# Minibinder variants against a ribonuclease P protein

The target is the ribonuclease P protein component from Clostridiaceae.

Target sequence: MKETLRLRDKKVFGRIYKKGSSLANKYLVLFFMKNDLDVNRVGFIASKKVGKSTVRNRARRLMKESFRKFEIQLEKGYDIVIIARKNIVDVSGNDVDKAMKHALKKSKLLK

Starting binder: RIEELKRELEKQKEAADSGDEEGIEPINLEEYIKSEESHKEAMKIIQELFDIEIDVDYEEVFNQ

The two are predicted to dock like this:
Amino acid sequence: MKETLRLRDKKVFGRIYKKGSSLANKYLVLFFMKNDLDVNRVGFIASKKVGKSTVRNRARRLMKESFRKFEIQLEKGYDIVIIARKNIVDVSGNDVDKAMKHALKKSKLLK
Amino acid sequence: RIEELKRELEKQKEAADSGDEEGIEPINLEEYIKSEESHKEAMKIIQELFDIEIDVDYEEVFNQ
Repeated sequence: MKETLRLRDKKVFGRIYKKGSSLANKYLVLFFMKNDLDVNRVGFIASKKVGKSTVRNRARRLMKESFRKFEIQLEKGYDIVIIARKNIVDVSGNDVDKAMKHALKKSKLLK
Repeated sequence: RIEELKRELEKQKEAADSGDEEGIEPINLEEYIKSEESHKEAMKIIQELFDIEIDVDYEEVFNQ
């Protein structure tokens, strides 16, 4: 089983922001682009606009835990960046799951 | 071109904030971003509308 890799390279982020596609919903902004691999790579970003480090860590954990629930359903070969909107701090994991599913489905990343 | 992107992003923000999931579609950024200047402006618009920060090293992106 090919697992999704973590995306940490700022050069790759910049390419996605320039040449990829974007989609925003209530709690998330998703950037994505096809890569030349047979695996997906994903990055989770929570900036200082979300809050202090504990709040940012929670936001990233919520997104990461939610993303993992859909991972087996993902199309392969995409670089994905998922960025928390400020209002994510106010909601539960169930709300994040709904936003995550919507973003992945509208971007045609779910099988 | 960038004005058209801004209009599309503003429309998406309104749908996103109201929870109208049917009105939200992916936006192909490459269609609108043709230069370093338009890249900076696009990222500025997205950051302001959605309250996020996007860290881009424009020299690396355009020198590859």

All structures and binding effects described here are computed, and none has been measured.

## The binder's loops and last helix

Taken together, glutamate 22 to proline, glutamate 53 to leucine and phenylalanine 62 to tyrosine appear to strongly disfavor binding. In the starting design, which is the incumbent, Glu22 grazes target Lys106, Glu53 lies against target Ser47 and Lys49, and Phe62 against target Lys18. The variant has no reliable bound structure, so the cause cannot be traced.

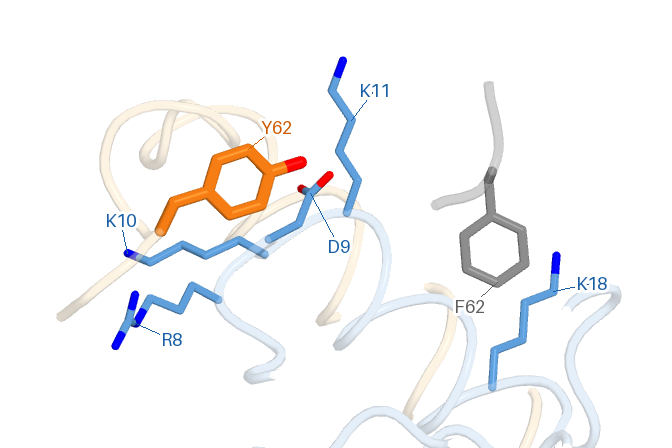
Phenylalanine 62 to tyrosine, overlaid on the earlier pose near target Lys10, Lys11 and Lys18, with the old side chain gray, the new one orange and target residues blue. Throughout, dashed lines are the polar contacts of just the one model drawn; the text counts only contacts that most of the models share.

Substituting glutamate 25 to arginine and glutamate 60 to proline leaves predicted binding about unchanged. Position 25 gives up its salt bridge to target Lys106, and position 60 leaves target Lys11. A new salt bridge from binder Glu36 to target Lys18 may compensate. The incumbent stays.

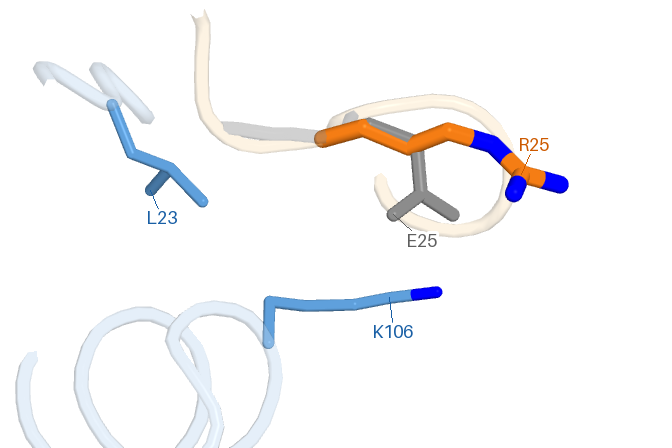
Glutamate 25 to arginine, with target Leu23 and Lys106.

The variant with aspartate 17 to asparagine and glutamate 53 to isoleucine performs far worse than the incumbent in prediction. No convincing complex emerges. Both substitutions remove a negative charge near a positive one: Asp17 forms a salt bridge with target Arg85, and Glu53 adjoins target Lys49.

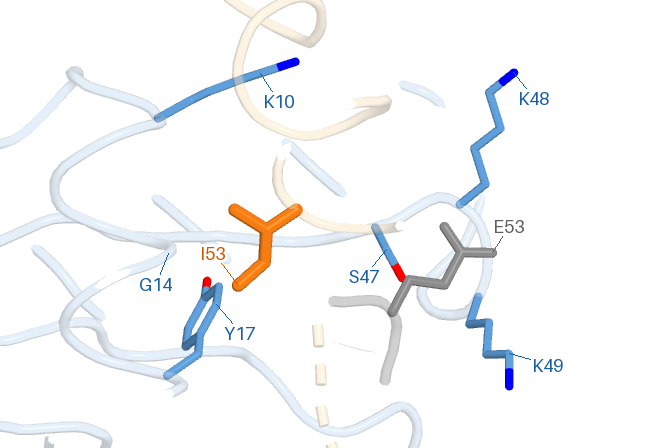
Glutamate 53 to isoleucine, overlaid on the earlier pose near target Ser47, Lys48 and Lys49.

Modelled binding under glutamate 22 to tyrosine, isoleucine 27 to arginine and glutamate 53 to tryptophan is severely impaired. The binder again cannot be placed with confidence. Ile27 ordinarily shares a backbone hydrogen bond with target Ser22, but the recurring change is a hydrophobic residue at 53, which may suit the lysines nearby poorly.

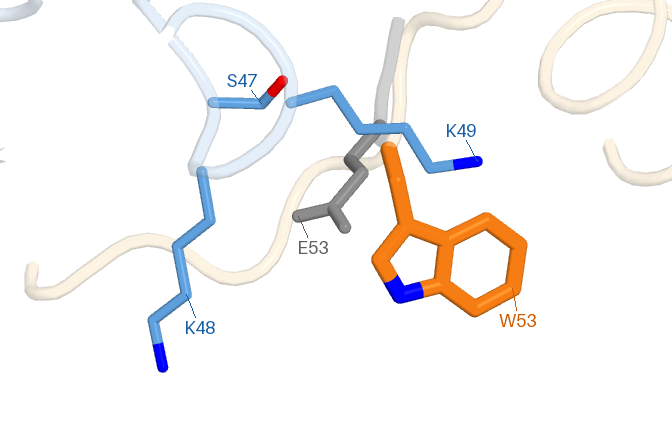
Glutamate 53 to tryptophan, with target Ser47, Lys48 and Lys49.

The affinity predicted for isoleucine 27 to phenylalanine with phenylalanine 62 to leucine trails that of the incumbent. Phe27 keeps the backbone bond to target Ser22, while Leu62 moves from target Lys18 to Arg8. Binder Ile33 also loses target Lys18, and Ile54 loses target Phe31, suggesting a rearrangement whose new contacts do not repay the old.

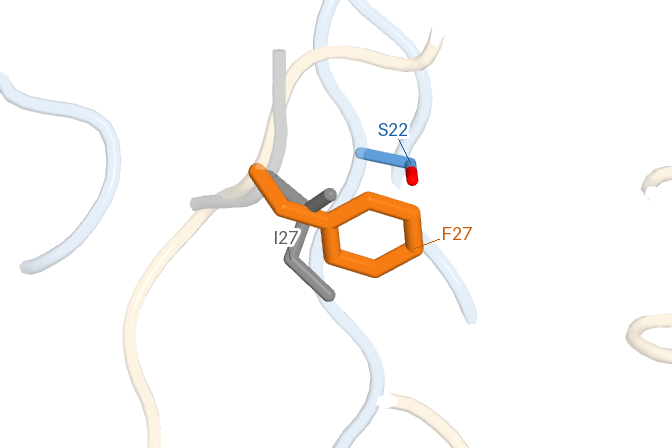
Isoleucine 27 to phenylalanine, with target Ser22.

## Around the target's sheet

In combination, isoleucine 46 to methionine and phenylalanine 50 to leucine appear to disfavor binding heavily. Ile46 normally rests on target Phe31. Phe50 covers target Ala24, Val29 and Arg85, and its backbone hydrogen-bonds to that arginine. The variant has no dependable placement despite staying hydrophobic, so shape probably matters on this patch.

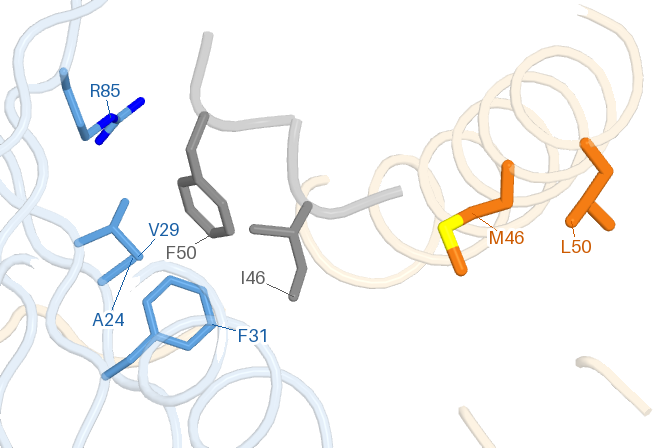
Phenylalanine 50 to leucine and isoleucine 46 to methionine, overlaid on the earlier pose near target Ala24, Val29, Phe31 and Arg85.

Pairing aspartate 51 to tyrosine with glutamate 53 to isoleucine greatly weakens predicted binding. Asp51 only brushes target Lys49 and Lys86, yet the complex becomes uncertain. Losing both acids may cost electrostatic attraction, which reaches beyond direct contact.

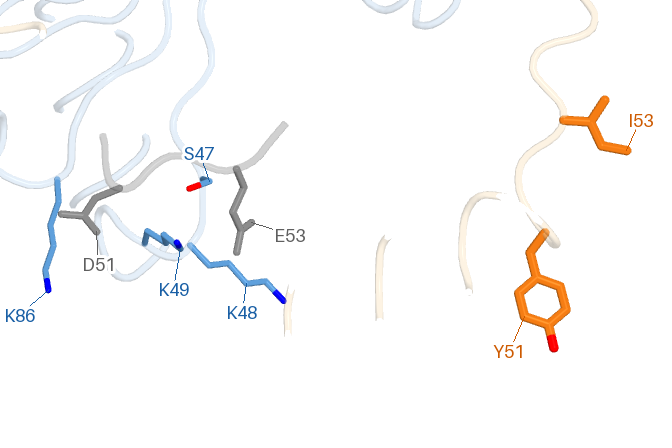
Glutamate 53 to isoleucine and aspartate 51 to tyrosine, overlaid on the earlier pose near target Ser47, Lys48, Lys49 and Lys86.

Against the target, the variant with leucine 29 to arginine and phenylalanine 50 to threonine is computed to fare much worse than the incumbent. Leu29 nestles among target Tyr17, Gly20, Ser21, Ser22 and Phe31, with a backbone bond to Gly20. Putting a charge there while shrinking residue 50 plausibly removes hydrophobic anchors, and no credible complex results.

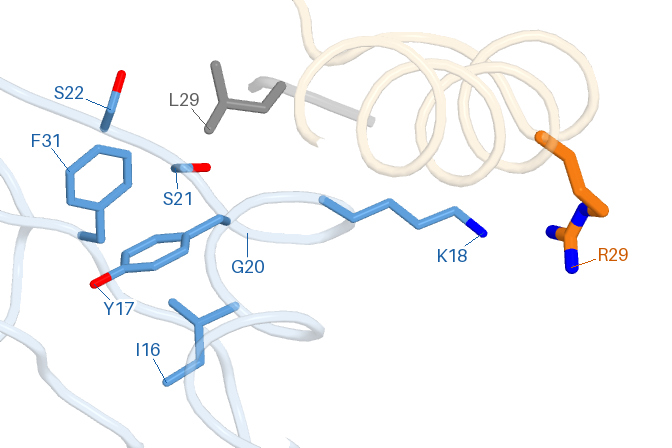
Leucine 29 to arginine, overlaid on the earlier pose near target Tyr17, Gly20, Ser22 and Phe31.

Predicted binding under leucine 29 to threonine, phenylalanine 50 to threonine and valine 61 to glutamine is badly impaired. Besides the same anchors, this variant replaces the valine that meets target Gly14 and Lys18. Its position on the target is again unresolved, so arginine's charge is not needed for such a loss; reduced hydrophobic cover could explain both results.

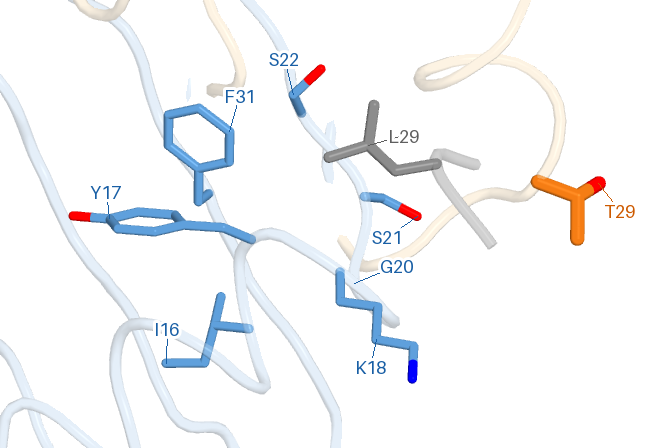
Leucine 29 to threonine, overlaid on the earlier pose near target Tyr17, Gly20, Ser22 and Phe31.

## Along the target helix bearing Lys18

The expected affinity with valine 61 to threonine and phenylalanine 62 to tyrosine roughly equals the incumbent's. Thr61 only skims target Lys10, and Tyr62 makes no lasting contact. Both positions release target Lys18 with little effect, suggesting that this end of the binder is secondary. Neither substitution is kept.

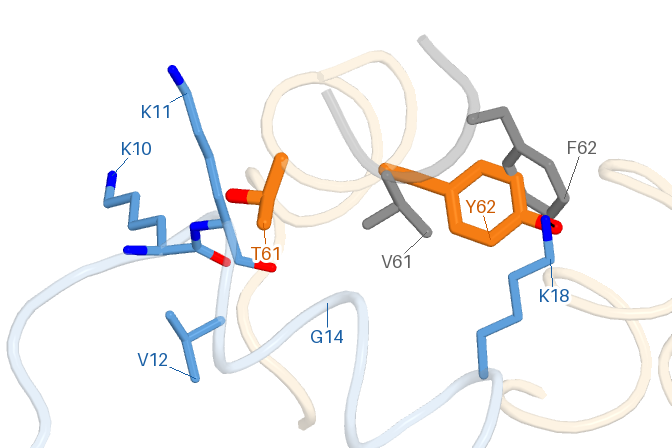
Phenylalanine 62 to tyrosine and valine 61 to threonine, with the old binder overlaid on the new pose near target Lys10, Gly14 and Lys18.

Taken together, isoleucine 2 to methionine and histidine 39 to tyrosine appear to favor binding. Residue 2 has no persistent target contact in either form. His39 meets only target Lys18, whereas the longer Tyr39 also lies against target Tyr17 and hydrogen-bonds to the backbone of target Gly14. Binder Glu60 gains a salt bridge to target Lys11, though Leu29 loses some packing. Tyrosine's ring and hydroxyl are the likelier source of the gain, but the pair is not separated. This variant becomes the incumbent.

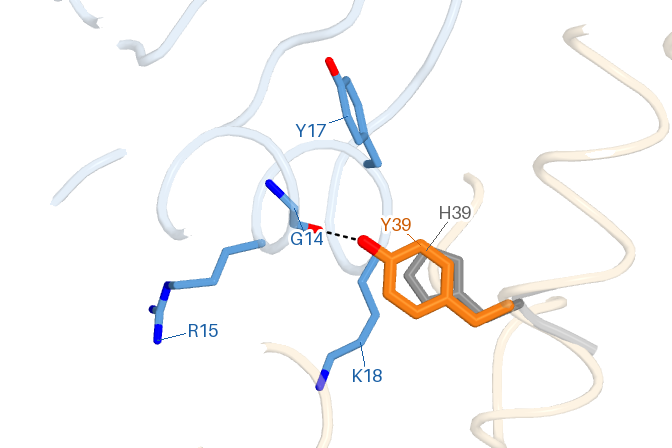
Histidine 39 to tyrosine, with target Gly14, Arg15, Tyr17 and Lys18.

## The first loop and the helices around it

Combining glutamate 22 to proline, isoleucine 24 to asparagine and isoleucine 46 to valine weakens modelled binding. Ile24 fits against target Leu23, Asn25 and His102, but polar Asn24 just grazes Leu23 and loses the backbone bond to target Lys106. The shorter Val46 scarcely reaches target Phe31, and residue 22 remains peripheral. Thinner hydrophobic packing is a likely cause.

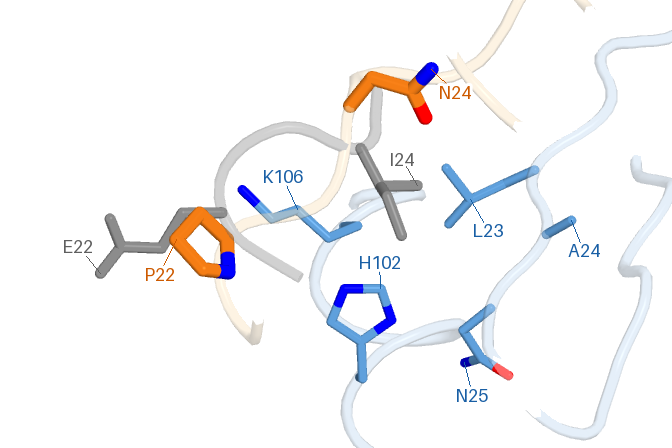
Isoleucine 24 to asparagine and glutamate 22 to proline, with target Leu23, Asn25, His102 and Lys106.

The variant with alanine 16 to leucine, glutamate 21 to aspartate and glutamate 30 to aspartate is predicted to perform worse than the incumbent. Local contacts survive: Leu16 adds target Ala24 to Asn25, Asp21 holds target His102, and Asp30 holds target Lys19. However, binder Asp17 loses its bridge to target Arg85, and Tyr39 its bond to target Gly14. The bulkier leucine may nudge the binder out of place.

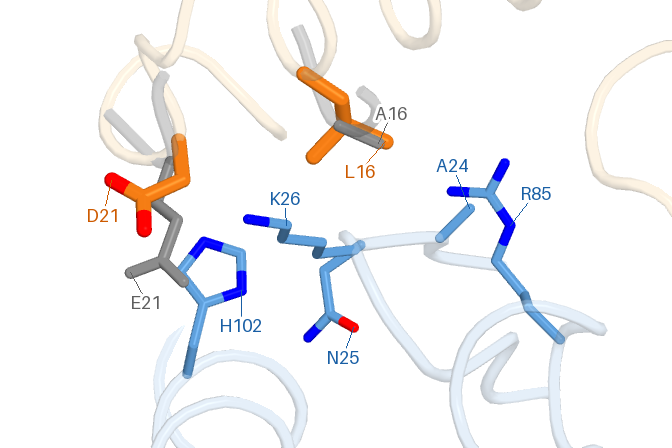
Alanine 16 to leucine and glutamate 21 to aspartate, with target Ala24, Asn25, Arg85 and His102.

Computed binding under glycine 23 to asparagine, glutamate 36 to leucine and phenylalanine 62 to tyrosine is improved. Residues 23 and 36 have no sustained target contact before or after, Tyr62 lies along target Lys18 as phenylalanine does, and binder Ile54 loses target Phe31. The contacts do not explain the gain. All three substitutions pass into the new incumbent.

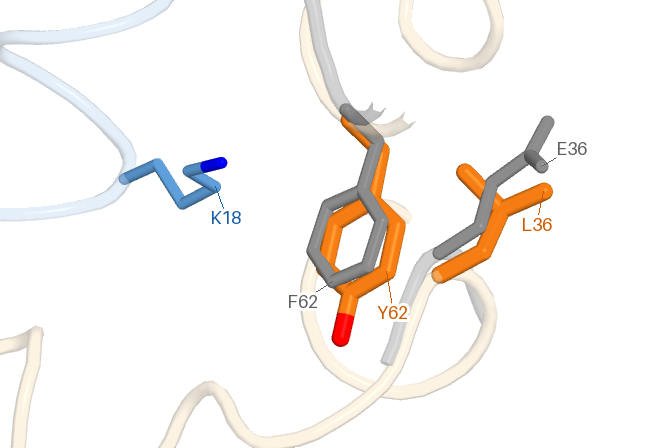
Phenylalanine 62 to tyrosine and glutamate 36 to leucine, with target Lys18.

The affinity predicted for isoleucine 24 to alanine, asparagine 28 to methionine and tyrosine 39 to arginine falls far below the incumbent's. Ala24 trades its packing for a backbone bond to target Lys106, while residue 28 stays marginal. Arg39 loses target Gly14 and Tyr17 and sets a positive charge beside target Lys18. The changes at 24 and 39 probably both contribute.

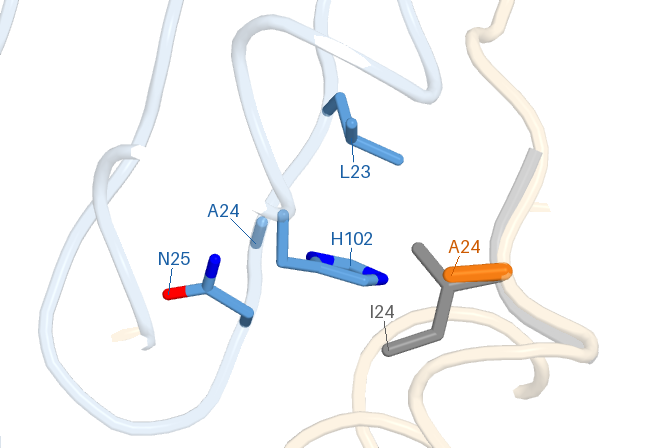
Isoleucine 24 to alanine, with target Leu23, Ala24, Asn25 and His102.

As a set, glutamate 21 to aspartate, isoleucine 27 to phenylalanine and glutamine 64 to methionine appear to disfavor binding sharply. Asp21 retains target His102, and Phe27 adds a backbone bond to target Ser21. Met64 exchanges a hydrogen bond to target Arg15 for contact with target Lys11. These modest changes do not account for so large a drop, although Asp21 and Phe27 each occur in an earlier weaker variant.

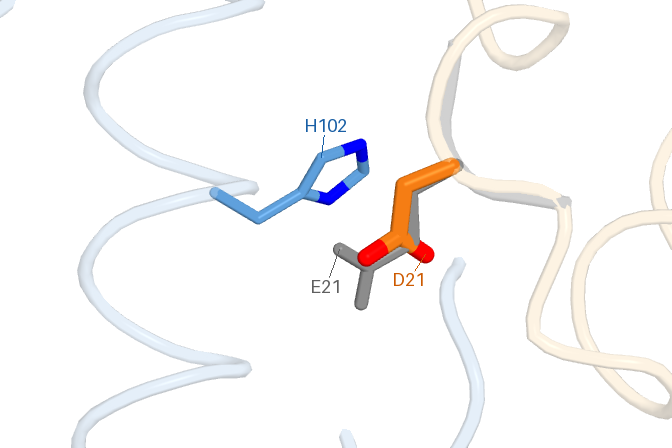
Glutamate 21 to aspartate, with target His102.

Substituting glutamate 25 to tyrosine, proline 26 to glutamate and isoleucine 46 to phenylalanine greatly weakens expected binding. Tyr25 cannot form the salt bridge to target Lys106, and Glu26 keeps target Phe32 but leaves Leu23 and Lys106. Phe46 adds target Val29, yet binder Phe50 and Ile52 lose contacts with target Arg85, perhaps through crowding. Since the Arg25 variant tolerates losing that bridge, positions 26 and 46 are the stronger suspects.

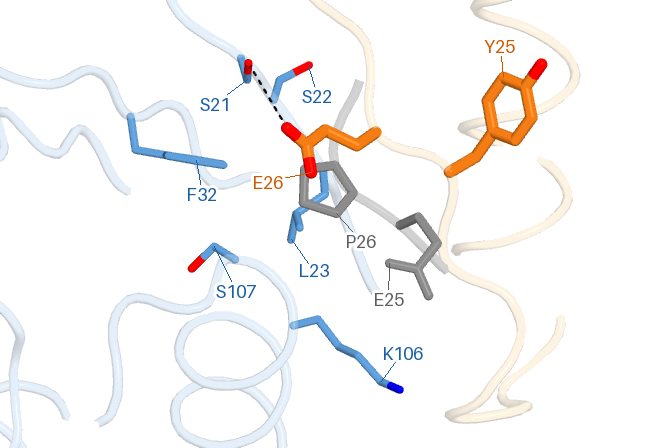
Proline 26 to glutamate and glutamate 25 to tyrosine, with target Leu23, Phe32 and Lys106.

The variant with proline 26 to isoleucine and valine 61 to threonine performs far worse than the incumbent in the model. Ile26 retains only target Phe32, and Thr61 shifts from target Gly14 and Arg15 to Ile45. Binder Gln12, Glu25 and Tyr39 lose their polar links to the target. Thr61 appears earlier in a neutral variant, which points toward the proline, whose ring may hold the loop in a fitting shape.

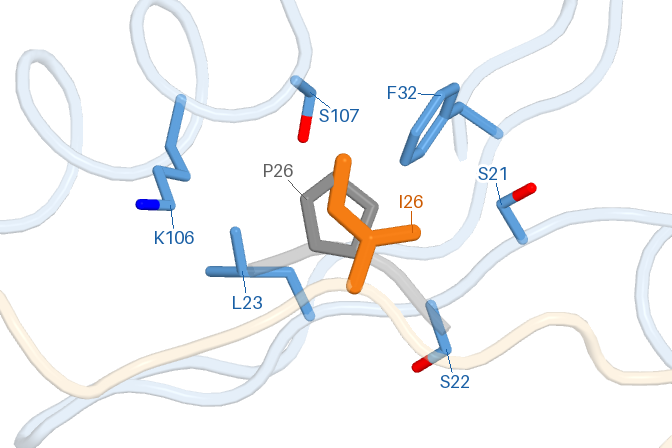
Proline 26 to isoleucine, with target Leu23, Phe32 and Lys106.

## What the target wants

The best design carries Met2, Asn23, Leu36, Tyr39 and Tyr62. It is predicted to bind far better than the start, with a confidently modelled interface.

Final binder: RMEELKRELEKQKEAADSGDEENIEPINLEEYIKSLESYKEAMKIIQELFDIEIDVDYEEVYNQ

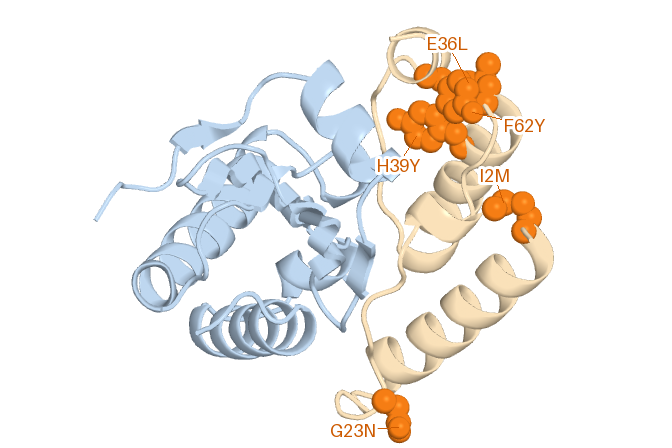
The whole final complex, with the target pale blue, the binder pale orange and side chains that differ from the start as orange spheres.

Because substitutions always come in groups, each positional preference is an inference. The predictions favor well-fitted hydrophobic side chains over the target's sheet: binder Ile24 and Pro26 at target Leu23, Leu29 and Ile46 at target Phe31, and Phe50 and Ile52 at target Val29. The binder's first loop should keep its backbone bonds from residues 27 and 29 to target Ser22 and Gly20. At binder position 39, they favor tyrosine, which can both lie against target Tyr17 and Lys18 and hydrogen-bond to Gly14.

Around this core, the predictions favor acids near the target's basic residues, particularly binder Glu53 near target Lys49 and Asp17 at target Arg85. Binder positions 25 and 60 to 62 seem more forgiving. The changes to avoid are hydrophobic residues at 53, smaller or polar residues at 24, 29 and 50, arginine at 39, and replacement of Pro26. Added bulk at 16, 27 or 46 brings new contacts but appears only in variants predicted to bind more weakly.